Tuning an antibody against an HMA domain-containing protein

A surface crowded with carboxylates is awkward to bind, because each acid that a partner covers gives up water and needs a hydrogen bond or a positive charge in return. The site on this target, an HMA domain-containing protein, combines such an acidic helix with a methionine and a separate stretch bearing asparagine, histidine and phenylalanine.

Target sequence: MKRAKLLIVFLLVTIAFSSNAQSKKLVKESFKVWGKCDMCQERIEDFSYEIEGVKFCRWNISTKIFNVKYDPKKTSTEKIQKAIASIGHDTELYSAKEEDYNNLHFCCKYERKK

Starting antibody Fv: VH: EVQLLESGGDLIQPGGSLRLSCAASGVTRGIRSLSWVRQAPGKGLEWVSIIFLGGSTDYADSVKGRFTISRDNSKNTLYLQMHSLRAEDTAVYYCARMLSLPYKYVWGKGTTVTVSS VL: DIVMTQSPSFLSASVGDRVTITCRASQGVVINLAWYQQKPGKAPKLLIQAASTLASGVPSRFSGSGSGTEFTLTISSLQPEDFATYYCQQDYDFPFTFGQGTKVEIK

Backbone model:
């Protein structure tokens, strides 16, 4: 009796994809960003999402605290704070240039960092 | 890319009510601030109202007390509830994102409201 | 409210002409001024933001200048597709008021 069934040894080419899940270690940081209103919240958050490496951010209108998660291979707290200051909002590490502050919408004229 | 589409424009009698909608698509982090801007036939542009992400609002004096702007973030939709409509409210109503940098400006195609007896 | 006044209200020009439109604000808006082009039956299209920053995809024949209360839109060489109504708008303080418009026609 001949067995005509070919056992397909190639059936076990399991794609053993070791998950190349990148364990991206995001840095969580919190710092004060000066601002005043809902318009400031949108400015700060929408601009911060354009910074390479920023994955999440939220600016709290009441506390003025900016919470950010970012890829430390692409950016840093210093780069994020400098960038936010460049659009007119004081941060803990950097003050906005007077010109950039003056260009803000009238309702966004927060009390500057001392 | 964000796209805006208005609807709900109609012919209505003076004193009537109407609700306009603006559906936003291509939105990745929810809709941000949006405005209503209107244009009466043969006339210029008039800013009507704005709502921000945080829910605060502002209105032109010509519509205060009669119009209410609102949003439904689960539907990415902006609304303009209009009451006590007058002939001078006859216009094309645009939904627009129109804040200075860092925002990108976007306008819808408009919806027409006609207030006539 | 900040009143925006455009000049002229109507402009008749030939293809190739240099066109200048002026916008005056009733109080200072720093550089918070935008210019729009609108063709009949269409939504407005942004040309210039922040007084002088050309919007993406807008031809370089368009330019903006000014600050404070006086602003200018210039079309260096008018083209047939530039027939439209032009609006300035301040985005410094609410309400975000528009100028009354300048209609540009070809001779």
């Amino acid at each position: 009796m001949k067995r005509a069934k070919l056992l397909i040894v190639f059936l076990l080419v399991t794609i053993a994809f070791s998950s190349n899940a990148q364990s991206k270690k995001l840095v969580k940081e919190s710092f004060k960003v000066w601002g005043k209103c809902d318009m400031c919240q949108e400015r700060i958050e929408d601009f911060s999402y354009e910074i390479e490496g920023v994955k999440f951010c939220r600016w709290n209108i009441s506390t003025k605290i900016f919470n950010v998660k970012y890829d430390p291979k692409k950016t840093s707290t210093e780069k994020i704070q400098k960038a936010i200051a460049s659009i007119g909002h004081d941060t803990e590490l950097y003050s906005a240039k007077e010109e950039d502050y003056n260009n803000l919408h009238f309702c966004c004229k927060y009390e500057r960092k001392k | 890319e964000v796209q805006l589409l208005e609807s709900g424009g109609d012919l209505i009698q003076p004193g009537g009510s109407l609700r306009l909608s603006c559906a936003a698509s291509g939105v990745t982090r929810g809709i941000r601030s949006l405005s209503w801007v209107r244009q009466a036939p043969g006339k210029g542009l008039e800013w009507v109202s704005i709502i921000f992400l945080g829910g605060s609002t502002d209105y032109a004096d010509s519509v205060k007390g009669r119009f209410t702007i609102s949003r439904d973030n689960s539907k990415n939709t902006l609304y303009l509830q209009m009451h006590s409509l007058r002939a001078e409210d006859t216009a094309v109503y645009y939904c627009a994102r129109m804040l200075s940098l860092p925002y990108k400006y976007v306008w819808g195609k408009g919806t027409t409201v006609t207030v006539s007896s | 409210d900040i009143v925006m006044t455009q000049s002229p209200s109507f402009l008749s020009a030939s293809v190739g002409d240099r066109v200048t439109i002026t916008c005056r604000a009733s109080q200072g808006v720093v550089i918070n001024l935008a210019w729009y082009q609108q063709k009949p039956g269409k939504a407005p299209k942004l040309l210039i933001q922040a007084a002088s920053t050309l919007a993406s995809g807008v031809p370089s024949r368009f330019s903006g200048s000014g600050s404070g209360t006086e602003f200018t839109l210039t079309i260096s060489s008018l083209q047939p597709e530039d027939f439209a109504t032009y609006y300035c708008q301040q985005d410094y303080d609410f309400p975000f008021t528009f100028g009354q418009g300048t209609k540009v026609e070809i001779k």

Antibody residues are marked HC for the heavy chain or LC for the light chain, and unmarked residues belong to the target. Numbering is sequential along each chain. Every structure and every effect on binding here is computed, not measured. Each candidate is made from and compared with the reference, the best design so far.

The first candidate pairs HC L53->V with HC P102->R. The leucine, in CDR-H2, rests on E42 and hydrogen-bonds to it through its backbone, while the CDR-H3 proline grazes R43 and F47. With these swaps, the antibody is predicted to bind far more loosely. No reliable pose emerges. An arginine near R43 may be repelled, but either swap could be responsible, and both are dropped.

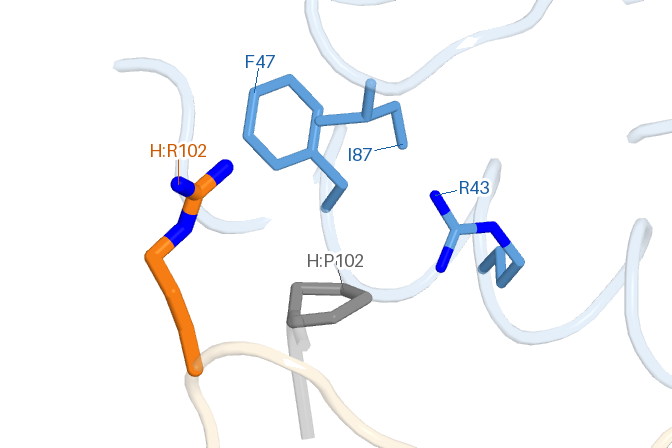
HC P102->R is laid onto the reference pose near R43, F47 and I87, with the old side chain gray, the new one orange and target residues blue. Throughout, dashed lines are the polar contacts of just the one model drawn; some don't hold up in repeat predictions, and the text doesn't count them.

Next come HC R97->K and LC Y92->S. The CDR-H3 arginine forms a salt bridge with D46, and the CDR-L3 tyrosine lies against F106, their backbones hydrogen-bonded. Introducing the pair is expected to lower binding, so the reference stands. The lysine bridges to E42 instead, and the serine keeps the backbone bond but loses the packing. Either the redirected charge or the missing ring could explain the loss.

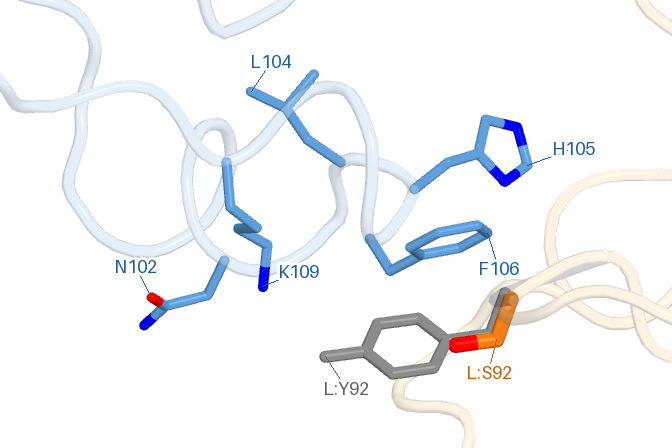
LC Y92->S is shown with N102, L104, H105, F106 and K109.

LC F94->L changes a CDR-L3 ring that only brushes M39. For predicted binding, the swap is detrimental and is discarded. The candidate has no dependable pose, and so light a contact does not explain the result.

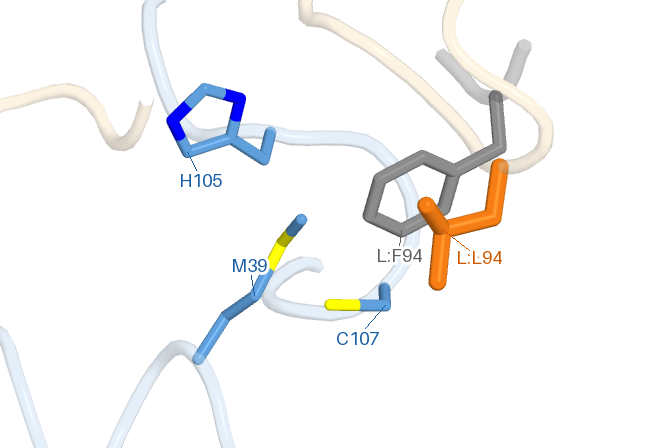
LC F94->L appears beside M39, H105 and C107.

HC S33->D and HC L53->I both sit at E42. The CDR-H1 serine hydrogen-bonds to it through backbone and hydroxyl, and the leucine adds its own backbone bond and packing. Under these swaps, modelled binding is far worse, and neither is kept. The pose is uncertain. Aspartate beside glutamate suggests repulsion, although the isoleucine may contribute.

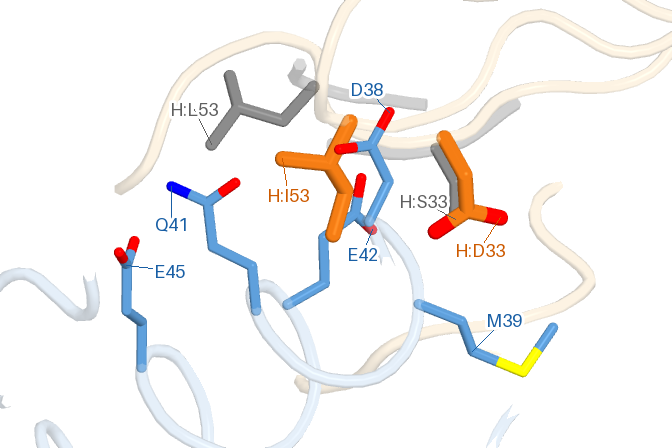
HC L53->I and HC S33->D are overlaid on the reference pose by D38, M39, Q41, E42 and E45.

Another candidate combines HC R32->S with HC L53->V. The CDR-H1 arginine makes salt bridges with E45 and D46, close to the leucine's hold on E42. The pair seems to hurt predicted binding badly and is rejected. No trustworthy pose results. Removing a positive charge from an acidic helix is a plausible cause, but the valine's share cannot be separated.

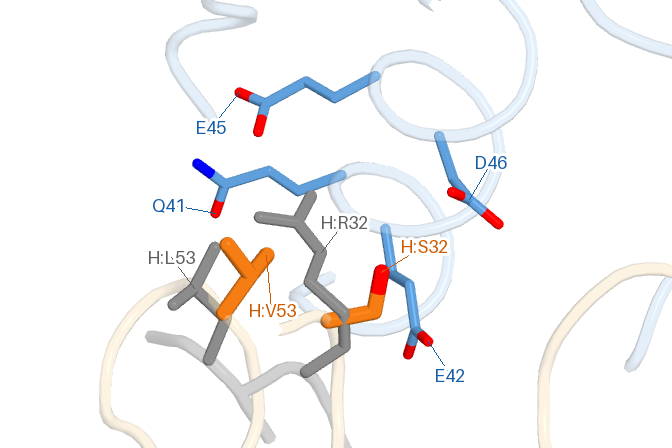
HC R32->S and HC L53->V are shown with Q41, E42, E45 and D46.

LC F94->V returns to the ring at the edge of M39. This candidate is predicted to hold the target far more loosely than the reference, which stays. Its placement is unresolved. Since valine costs more than leucine, the bulk of phenylalanine may support the shape of CDR-L3.

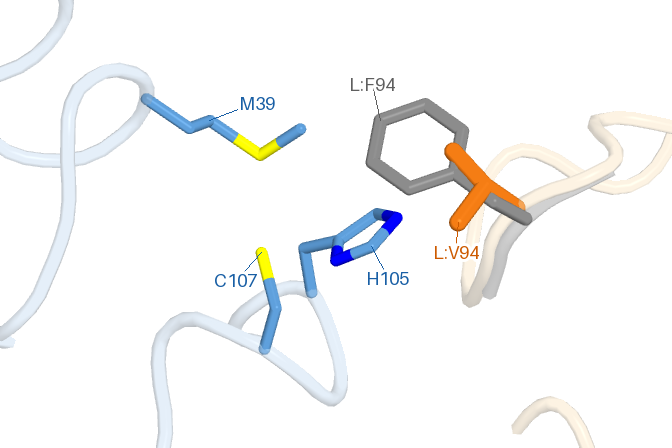
LC F94->V is set on the reference pose near M39, H105 and C107.

HC F52->V comes with LC D93->E. The CDR-H2 phenylalanine covers D38 and M39, and the CDR-L3 aspartate leans on F106. Making both swaps is expected to lower binding sharply, so neither survives. There is no firm pose to inspect. Valine probably cannot fill the ring's space, though the longer acid might also disturb the fit at F106.

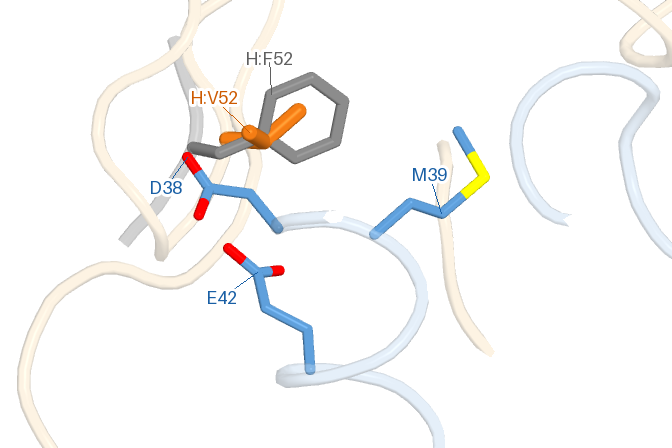
HC F52->V is placed on the reference pose with D38, M39 and E42.

HC R32->I and LC I31->N replace the arginine bridging to E45 and D46 and a CDR-L1 isoleucine resting on N103. Predicted affinity is down steeply, and the reference holds. The bound arrangement is uncertain. Both candidates lacking this arginine fare poorly, which suggests its charge matters, but each carries a second swap.

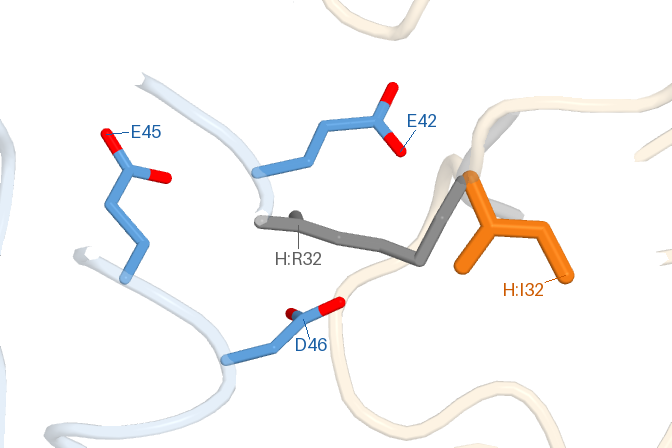
HC R32->I is overlaid on the reference pose beside E42, E45 and D46.

HC S33->V, on its own, changes the serine that hydrogen-bonds to E42. For modelled binding, it is strongly detrimental and is set aside. No convincing pose is found. The cause could be the lost hydroxyl or a branched side chain crowding the glutamate.

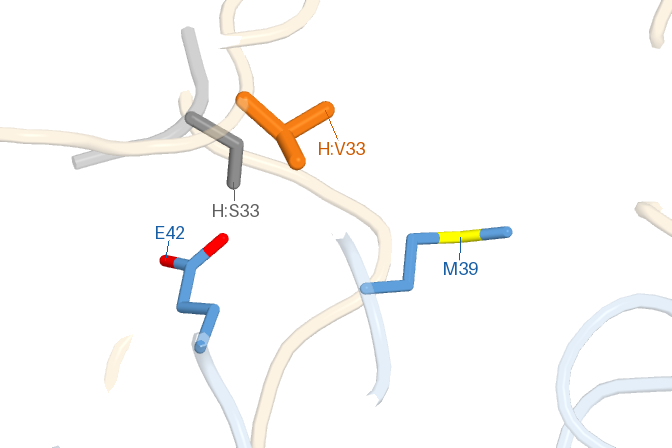
HC S33->V is drawn with M39 and E42.

LC D91->G alters a CDR-L3 aspartate in marginal contact with H105. Under this swap, computed binding is far worse, leaving the starting design as the reference. The pose is again unreliable, and direct contacts offer little explanation. Glycine may make the loop too flexible.

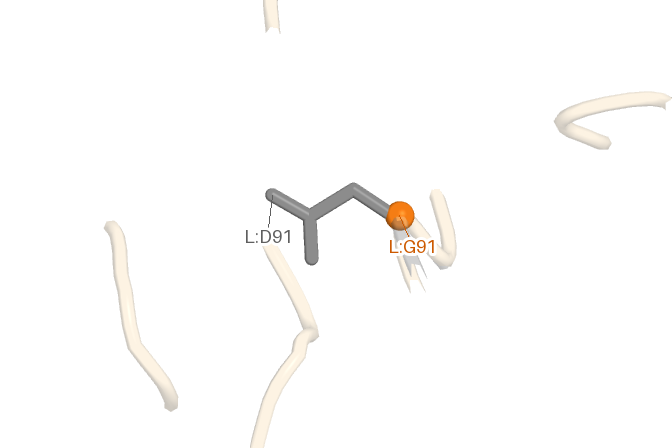
LC D91->G is laid onto the reference pose, with no target residue near enough to draw.

HC G54->S adds a side chain where CDR-H2 skims D38 and Q41. With serine here, predicted binding is better, and the candidate becomes the reference. The serine hydrogen-bonds to D38, and HC L99 now settles against M39. Giving a carboxylate a hydrogen-bond donor with little added bulk is the likely benefit.

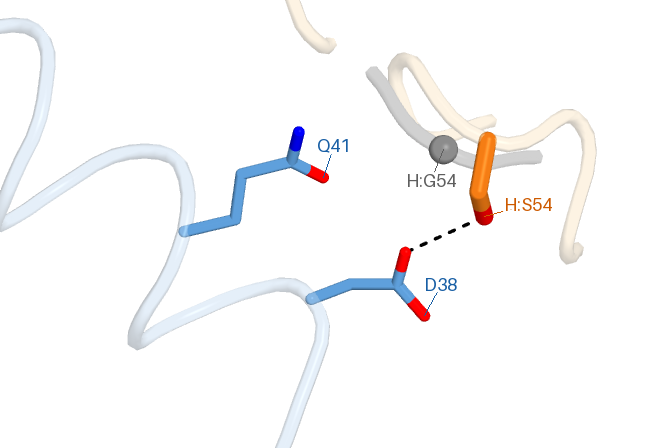
HC G54->S is shown next to D38 and Q41.

LC V30->T changes a CDR-L1 valine that sits against N103. The swap seems to help modelled binding and joins HC G54->S in the reference. Threonine rests on N103 just as valine does, so the contacts do not explain the gain. A similar shape with a hydroxyl may simply suit these polar surroundings.

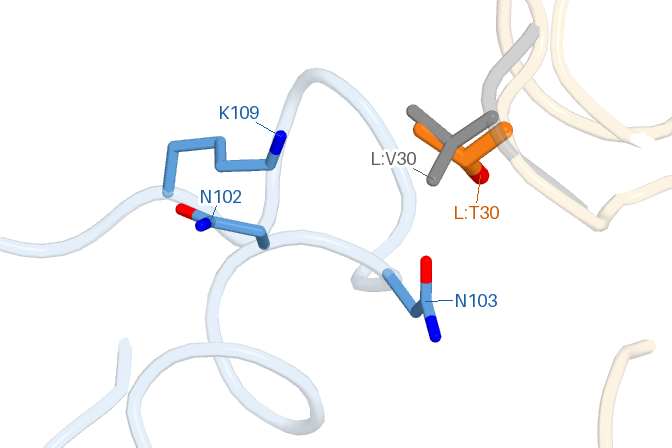
LC V30->T appears with N102, N103 and K109.

LC F96->L replaces a CDR-L3 ring pressed against M39. The resulting antibody is predicted to bind more loosely, and the phenylalanine stays. Leucine makes no lasting target contact, although HC L53 picks up packing against Q41. The smaller side chain probably cannot reach the methionine, a residue that often pairs well with aromatic rings.

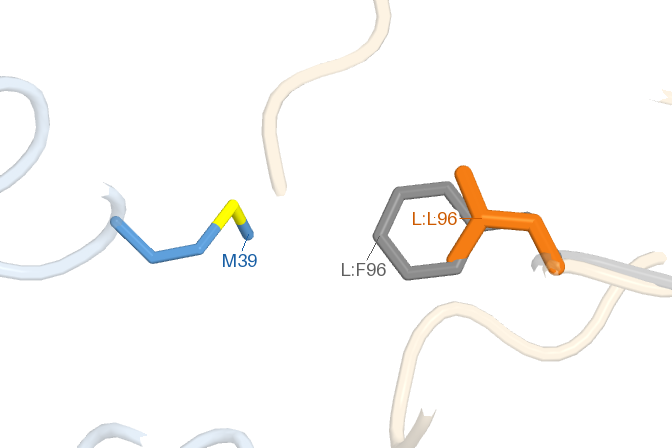
LC F96->L is shown beside M39.

HC L53->Y and HC Y103->F alter residues whose contacts have faded since the start. In the current reference, the leucine only grazes Q41, E45 and R58, and the CDR-H3 tyrosine just reaches R43. Introducing both is expected to lower binding, so they are dropped. The new tyrosine brushes E42, and the phenylalanine lies on D46. Meanwhile H105 loses hydrogen bonds with LC N32 and the LC D91 backbone, gaining a backbone bond from LC Y92 and packing from LC F96. The pair may shift how the whole antibody sits.

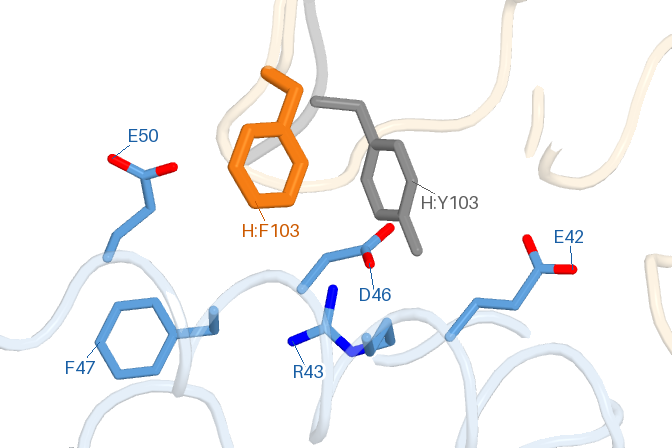
HC Y103->F is drawn with E42, R43, D46, F47 and E50.

HC S33->A and HC Y103->M replace the serine bonded to E42 and the tyrosine at the fringe of R43. Predicted affinity is up, and both swaps enter the reference. Alanine keeps the backbone bond to E42 and nestles against it, while methionine has no persistent target contact. HC K104 gains a salt bridge with E50, and HC R97 loses one with E42. Neither swap can be credited alone, but set beside aspartate and valine, alanine suggests that small size matters more than a hydroxyl at HC position 33.

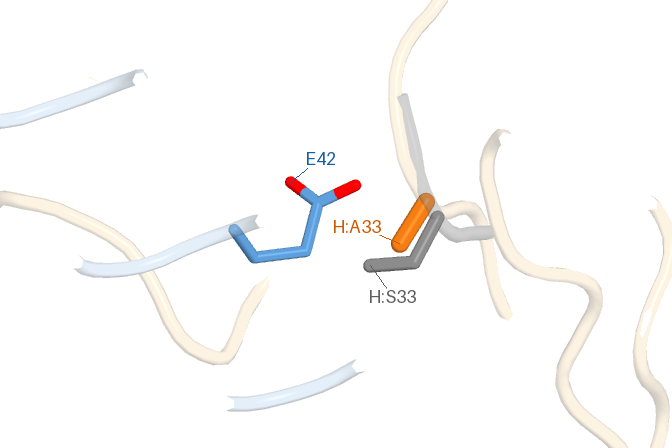
HC S33->A is shown with E42.

The best design carries HC S33->A, HC G54->S, HC Y103->M and LC V30->T. It is predicted to bind far better than the start, with a confidently modelled interface.

Final sequence: VH: EVQLLESGGDLIQPGGSLRLSCAASGVTRGIRALSWVRQAPGKGLEWVSIIFLSGSTDYADSVKGRFTISRDNSKNTLYLQMHSLRAEDTAVYYCARMLSLPMKYVWGKGTTVTVSS VL: DIVMTQSPSFLSASVGDRVTITCRASQGVTINLAWYQQKPGKAPKLLIQAASTLASGVPSRFSGSGSGTEFTLTISSLQPEDFATYYCQQDYDFPFTFGQGTKVEIK

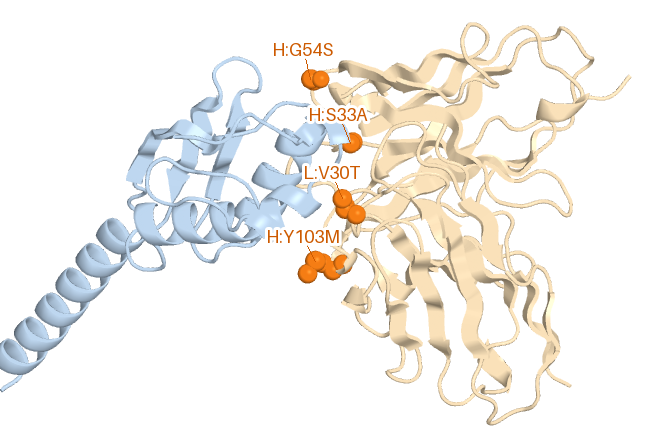
The final complex shows the target in pale blue and the antibody in pale orange, with side chains that differ from the start as orange spheres.

Along the acidic helix, the predictions favor positive charges and small hydrogen-bond donors. HC R32 meets E42, E45 and D46, HC R97 and HC S100 meet D46, and HC K104 meets E50. Serines at HC positions 54 and 56 serve D38, while HC position 33 appears to need a small side chain that lets its backbone reach E42.

Elsewhere they favor aromatic rings: HC F52, LC F94 and LC F96 around M39, and LC Y92 against H105 and F106. LC T30, LC I31 and LC N32 hold N103, with threonine preferred to valine at the first of these. The predictions argue against shrinking the rings, removing the arginines, placing an acid or a branched side chain at HC position 33, or putting glycine at LC position 91. Even a residue that scarcely meets the target can be costly to replace.